Shaping a minibinder for a bacterial response regulator

How can a small helical protein match a surface where greasy side chains lie among charged groups and exposed backbone? That is the problem posed by this site on a bacterial response regulator transcription factor. Covering nonpolar surface is generally favorable, while covering a polar group takes away its water and calls for a replacement partner.

Target sequence: MANDYGGPDRRRGGPDRRNPEAKTKILLVDDHALFRVGMRNILEREPDFEIVPDAEDSRSAFDMAAEHTPDIVLMDLSLPAPGGIETTQRVKREVPSAGIIVLAVSEDEDQLFDAIKAGAAAFILKDVGPDDLVTIIRRVSAGEYLINDKVFAKPSVAGRVLKEFRELAVYGQEAAPIFAPLSPREVEILDNIAQGMTNKQVAYALSISEQTVKNHMSSILRKLSVNDRTQAVVYAMKQGWIRVPED

Starting binder, 90 residues in three helices: MSKREKAIEEGMKFMRKAYKKLRKLAGGGLNVQFVRLLALAILILIVLIASTEDEEERERLKKEYERNMALYKKIVKEAEKRLKELKKRQ

Predicted complex (target, then binder):
């Protein structure tokens, strides 16, 4: 039934991915090396899982997610500043198709609400058993949002979610991003370019590498089916997806 | 099965279908996080409508549900249209 689009068009990445046994790509994000080693040991036993290089902090998590486009990210909530919630938001923005499973030490309502808002698909305790973890990974990979079950178990969390959405519906971004065929990050990059910034200036403003800006530009051009950055900007302006430059 | 439990089951079925659809649309540039929150709000409204005894409040919730469902359907339809056009160019 489902047409597995997978992600961006892969034409520029070398040989196509005609592997009918394509594995679920998993990124581990935790600042404790022994935990990552144990987790990798558990997950590598599954023939349908591929574990990409680990990340130990927010920066490396973002870099590994952007480079490897994992299907699943196991995100430790207690990651060093800026923390697992903010890292989840950043990764989800860059790899919208990734299923993020938040690992927490305890079930805290504020953390649960923040994880829901950040786009996590599951919120589980780090003491989860190996078989349960594998099952959860497979269910999230199949598109389930297990975190929704927690919403009904905690009426206060459900109320906060509804209030948050009502506020977004009234005071949210101007209408453009809902209909843009670009990720929020791609829109942000294109918006800055429309304001007259060079790739170097955009990289500095967003605290990313110039190469990362170039990679995003290539993705933008492909997704919009245009030939250069000027065409991308003009097209996006005409569609109302980005701001018109201020005089 | 209680009214609330039946509503939860109905809402979860909607959510499963919605999230599967949003995964298909991921990577096409749609702000799927906004749409996901919209779908979750719809789910919560389905349950609240079944659980609310006050007729005036229930009617208010029903109107909010209808508005949000119409918005969801409009966004998803437009996103699917745009994705289909991009695939034709390849």
């Amino acid at each position: 039934m489902a047409n597995d689009y997978g992600g961006p068009d892969r034409r520029r990445g070398g040989p196509d991915r005609r592997n009918p046994e394509a594995k679920t790509k998993i990124l581990l994000v935790d600042d404790h090396a022994l935990f990552r080693v144990g987790m990798r040991n558990i997950l590598e036993r599954e023939p349908d899982f591929e574990i990409v290089p680990d990340a130990e902090d927010s920066r490396s998590a973002f870099d590994m997610a952007a480079e490897h486009t994992p299907d699943i990210v196991l995100m430790d909530l207690s990651l060093p500043a800026p923390g697992g919630i903010e890292t989840t938001q950043r990764v989800k923005r860059e790899v919208p198709s990734a299923g993020i499973i938040v690992l927490a030490v305890s079930e805290d309502e504020d953390q649960l609400f923040d994880a829901i808002k950040a786009g996590a698909a599951a919120f589980i305790l780090k003491d989860v058993g190996p078989d349960d973890l594998v099952t959860i990974i497979r269910r999230v990979s199949a598109g389930e949002y297990l975190i929704n079950d927690k919403v009904f178990a905690k009426p206060s969390v459900a109320g906060r979610v509804l209030k948050e959405f009502r506020e977004l519906a009234v005071y949210g971004q101007e209408a453009a991003p809902i209909f843009a065929p670009l990720s929020p990050r791609e829109v942000e990059i294109l918006d800055n370019i429309a304001q007259g910034m060079t790739n170097k200036q955009v990289a500095y403003a967003l605290s990313i590498s110039e190469q990362t800006v170039k990679n995003h530009m290539s993705s933008i051009l492909r997704k919009l089916s245009v030939n250069d950055r000027t065409q991308a900007v003009v097209y996006a302006m005409k569609q109302g997806w980005i701001r018109v430059p201020e005089d | 099965m209680s009214k609330r439990e039946k509503a939860i089951e109905e809402g979860m079925k909607f959510m499963r279908k919605a999230y599967k659809k949003l995964r298909k649309l991921a990577g096409g540039g749609l702000n799927v996080q906004f749409v996901r929150l919209l779908a979750l709000a719809i789910l919560i409204l389905i349950v609240l409508i079944a659980s609310t005894e006050d007729e005036e409040e229930r009617e208010r919730l029903k109107k909010e549900y209808e508005r949000n469902m119409a918005l969801y359907k409009k966004i998803v339809k437009e996103a699917e249209k745009r994705l289909k056009e991009l695939k034709k160019r390849q």

All structures here are modeled, so read every effect on binding as a prediction rather than a measurement. Each variant is made from, and compared with, the parent, meaning the best design so far. Swaps are always in the binder.

1. What does L30I do in the loop after helix 1, where leucine only grazes target I178 and A180? Prediction: Binding is expected to stay about the same, and the parent is kept. Isoleucine rests against target F179, and binder N68 picks up target F165, but these contacts bring no evident advantage.

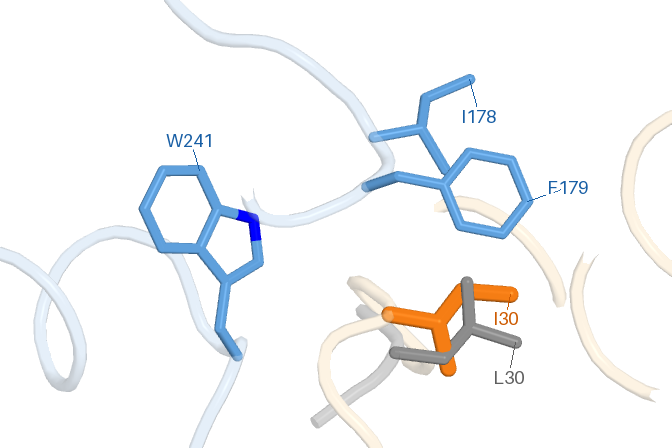
L30I near target I178, F179 and W241, with the old binder laid onto the new pose, the old side chain gray, the new one orange and target residues blue. Each close-up shows one of several predicted models, with close polar atoms joined by dashes; the text counts only contacts that most of the models share.

2. What about M12A+R16N in helix 1? Binder M12 lies against target N148 and F152, while R16 has no steady partner. Prediction: This variant is expected to be a stronger binder, and it becomes the parent. A12 just brushes target N148, and N16 hydrogen-bonds to the backbone of target Y145. Binder M15, K20 and R23 gain contacts with target Y145, G143 and S97, respectively. Shorter side chains may let the helix settle closer, though neither swap can be credited alone.

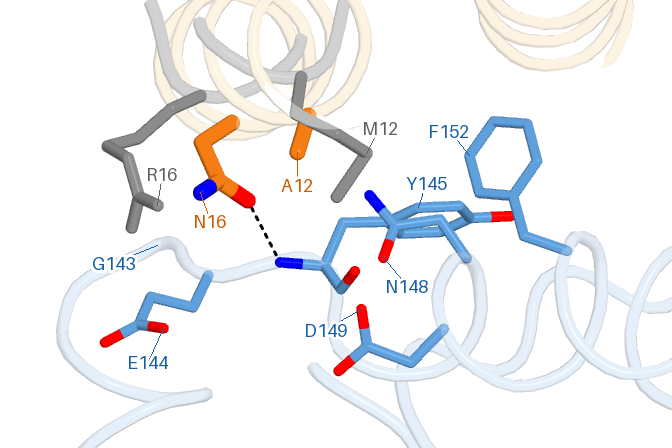
M12A+R16N with target G143, Y145, N148 and F152.

3. How does M15Y+R36H fare, given that M15 touches target Y145 and R36, in helix 2, touches target G119? Prediction: A weaker binder is expected. Both new residues keep those partners, and H36 hydrogen-bonds to the backbone of target I116. However, binder Y19 loses target Y145, and binder K20 loses target G143. One or both new rings may disturb the seating of helix 1.

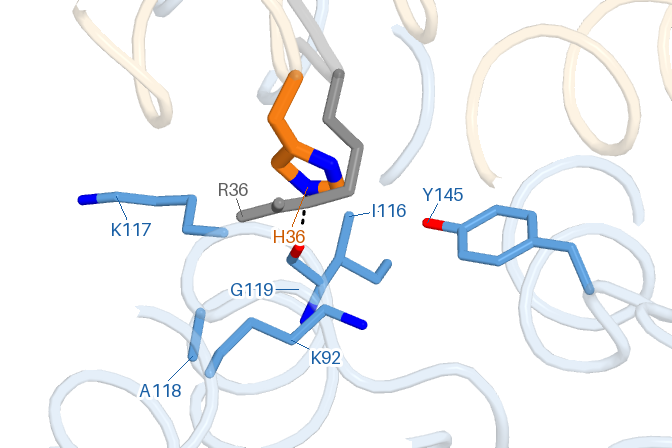
R36H among target I116, K117, G119 and Y145.

4. What follows from L38I+R82H? L38 in helix 2 meets target F165, and R82 in helix 3 meets target F179. Prediction: The pair is expected to make a weaker binder. Both contacts persist, and H82 adds target P181. The binder shifts, gaining contacts with target I116, Y235 and W241 while its I75 leaves target F179. The new arrangement may fit less well, but the responsible swap is unclear.

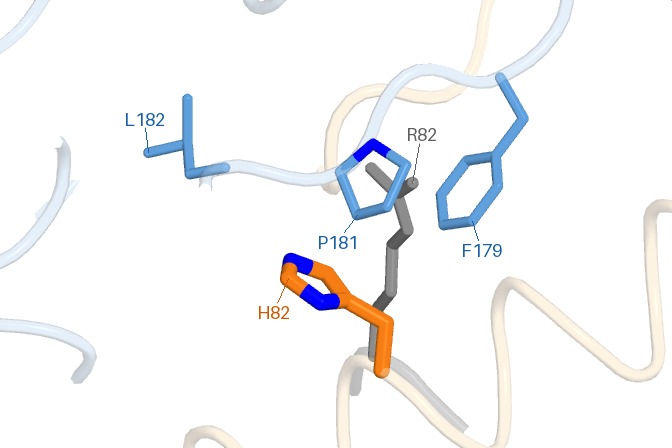
R82H beside target F179, P181 and L182, with the old binder laid onto the new pose.

5. What happens with L40A, where the helix 2 leucine sits against target V161? Prediction: This variant is expected to be a weaker binder. Alanine hardly reaches that valine, and binder I8 loses target F152. Shortening the side chain probably leaves a hydrophobic space unfilled.

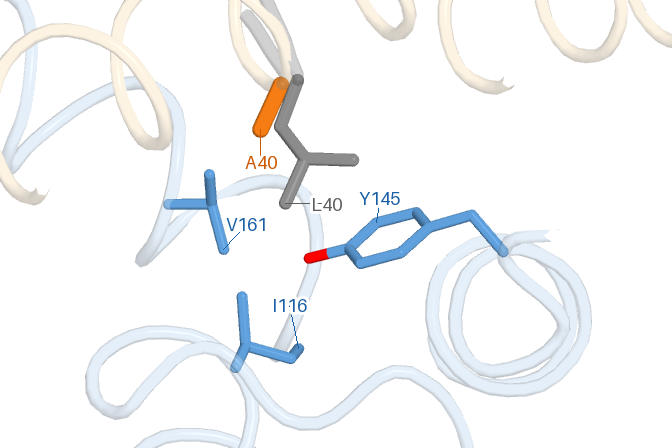
L40A with target I116, Y145 and V161.

6. How does V47F affect a helix 2 position that touches target F152? Prediction: Binding is expected to be weaker. The new ring meets the same target residue, so the contacts do not explain the decline. Valine may simply fit the available room better.

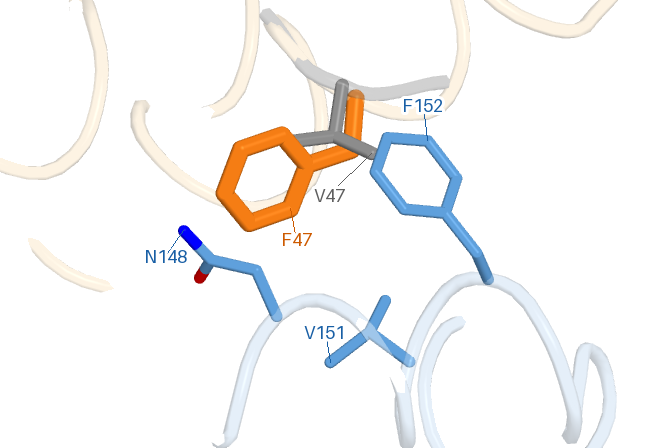
V47F near target N148, V151 and F152, with the old binder laid onto the new pose.

7. What comes of L37V in helix 2, where leucine lightly touches target F165 and L168? Prediction: The result is expected to be a far weaker binder. Valine sits against both residues, leaving the large drop unexplained by contacts. Its branching next to the backbone, generally less favorable in helices, might contribute.

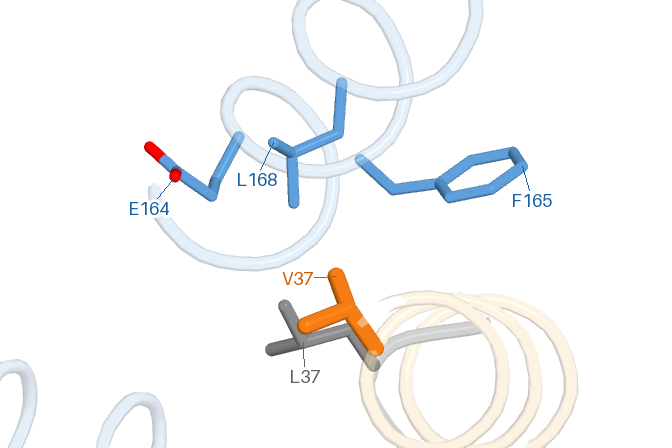
L37V beside target E164, F165 and L168.

8. What does A41W do where the helix 2 alanine lies against target F165? Prediction: A much weaker binder is expected. The variant cannot be placed on the target with confidence, so its contacts are uncertain. Tryptophan is probably too large for a spot where the helix runs so close to the target.

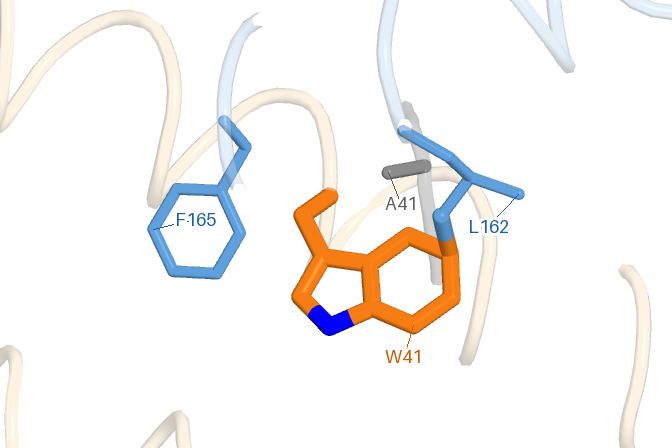
A41W with target L162 and F165.

9. How about L86H in helix 3, where leucine has no lasting contact with the target? Prediction: Little change in binding is expected, and the swap is not carried forward. Histidine reaches target P184, a contact perhaps too peripheral to matter.

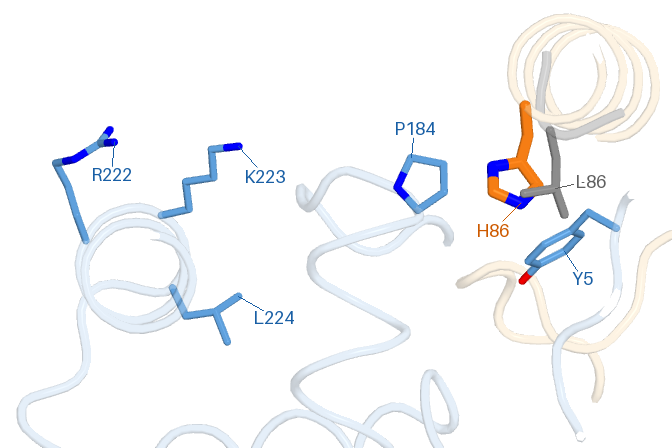
L86H near target P184, R222 and K223.

10. What is the effect of L38W, replacing a leucine that rests on target F165? Prediction: This is expected to be a weaker binder than the parent. Tryptophan spans target F165 and I178, but the binder moves and its K20 loses target G143. The variant containing L38I also shifts, which suggests that leucine's shape helps seat the binder.

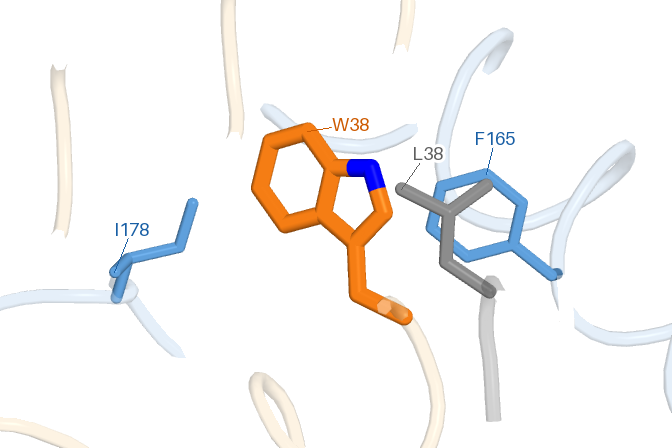
L38W with target F165 and I178.

11. What does L43M change in helix 2, where leucine contacts target N148 and F152? Prediction: The variant is expected to be a stronger binder and takes over as parent. Methionine keeps both contacts and adds target V151. Its flexible, unbranched chain probably follows this largely nonpolar surface more closely.

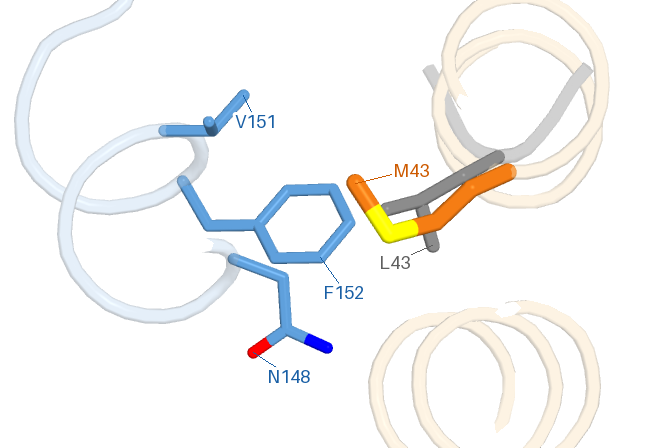
L43M beside target N148, V151 and F152.

12. How does G29Q play out in the loop, where glycine shares a backbone-to-backbone hydrogen bond with target A180? Prediction: It is expected to bind about as well as the parent, which stays. The bond survives, and glutamine touches target P181. As the pose shifts, binder R23 and R89 gain contacts while binder L37 loses target F165, so gains and losses may cancel.

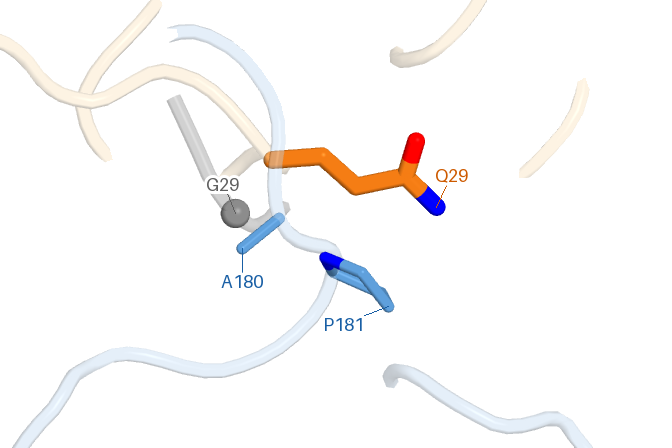
G29Q near target A180 and P181, with the old binder laid onto the new pose.

13. What results from A41Y+E64F? A41 touches target F165, and E64 in helix 3 forms a salt bridge with target R166. Prediction: Together they are expected to give a far weaker binder. Y41 contacts target L162 and F165, while F64 lies against target R166 without pairing charges. The binder shifts, and its M15, N16 and Y19 all lose target Y145. Crowding at position 41 would agree with A41W, but the missing salt bridge may also matter.

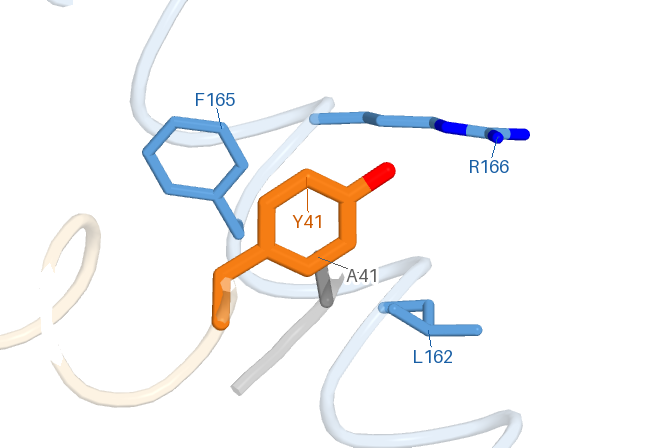
A41Y with target L162, F165 and R166.

14. What about R36Q? In the parent, this arginine touches target G119 and hydrogen-bonds to the backbone of target K117. Prediction: A stronger binder is expected, making this the new parent. Glutamine hydrogen-bonds to target K92 and the backbone of target G119. Helix 1 gains contacts with target S97, V140 and E144, although binder I75 loses target F179. A neutral amide that both donates and accepts hydrogen bonds plausibly suits the nearby lysine better than a positive arginine does.

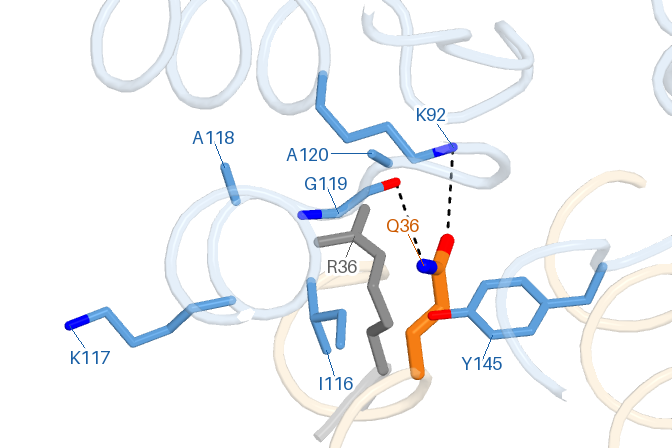
R36Q among target K92, K117, A118 and G119.

15. What does A12E+L48E do? A12 skims target N148 and F152, and L48 in helix 2 only just reaches target L162. Prediction: Neither a stronger nor a weaker binder is expected, so the parent stands. E12 meets target N148 but lies near the like charge of target D149, effects that may offset each other. E48 finds no steady partner.

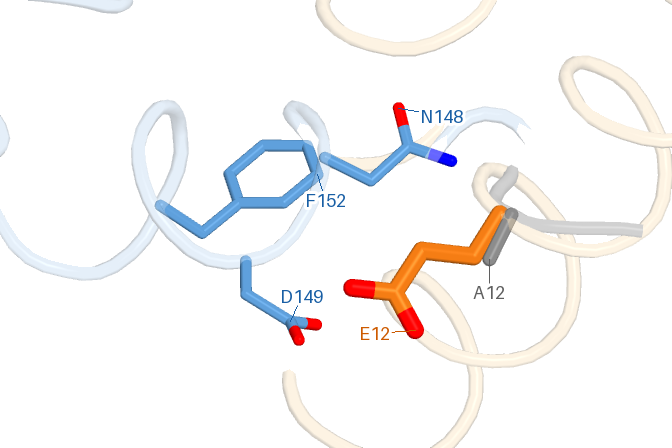
A12E near target N148, D149 and F152.

16. How does K24Y+L30W fare, when K24 in helix 1 has no regular target contact and L30 rests on target F179? Prediction: The variant is expected to be a much weaker binder. Y24 remains unengaged, and W30 keeps target F179. The pose changes, and despite new contacts elsewhere, binder Y19 loses target G143 and E144, and binder A26 loses target S97. Bulk in the loop may displace helix 1, though the two swaps are not tested separately.

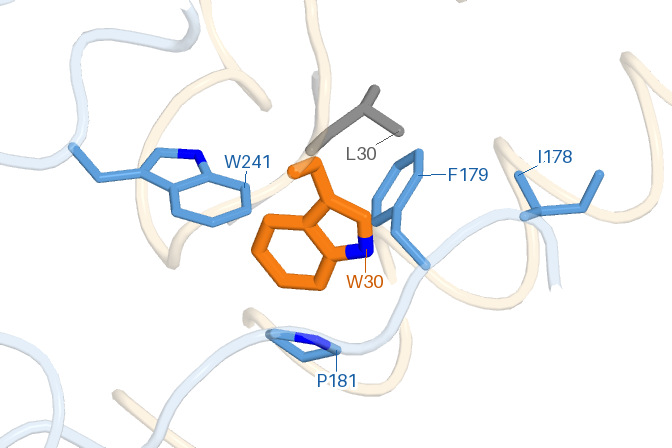
L30W with target I178, F179, P181 and W241.

The best design overall is variant 14, which carries M12A+R16N+R36Q+L43M. It is expected to be a far stronger binder than the start, and its interface is modeled with confidence.

Final sequence: MSKREKAIEEGAKFMNKAYKKLRKLAGGGLNVQFVQLLALAIMILIVLIASTEDEEERERLKKEYERNMALYKKIVKEAEKRLKELKKRQ

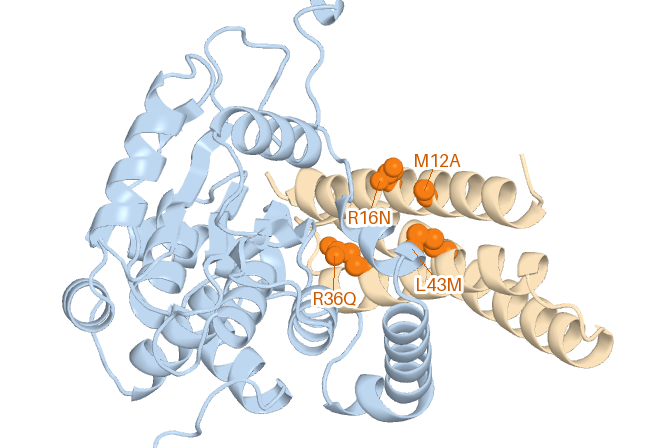
The final complex, with the target pale blue, the binder pale orange and the side chains that differ from the start as orange spheres.

What does this target want from a binder? The predictions favor a closely fitted hydrophobic face on helix 2, laid across target V151, F152, V161, L162 and F165. On the binder, that means leucine at 37, 38 and 40, a small alanine at 41, flexible methionine at 43 and valine at 47, alongside I44 and L45.

Beside that face, the predictions favor neutral hydrogen-bonding groups: binder Q36 for target K92 and the G119 backbone, and binder N16, tested together with A12, for the target Y145 backbone. The best model also keeps binder Y19 against target G143 to Y145, binder E64 paired with target R166, and the binder's loop and helix 3 against target I178 and F179.

The predictions argue against large rings at binder positions 38, 41 and 47, and possibly 30, and against shortening L37 or L40. Added contacts at the edge, as at binder positions 29 and 86, offer little expected benefit, and variants that loosen helix 1 from target G143 to Y145 are predicted to bind more weakly even when they gain contacts elsewhere.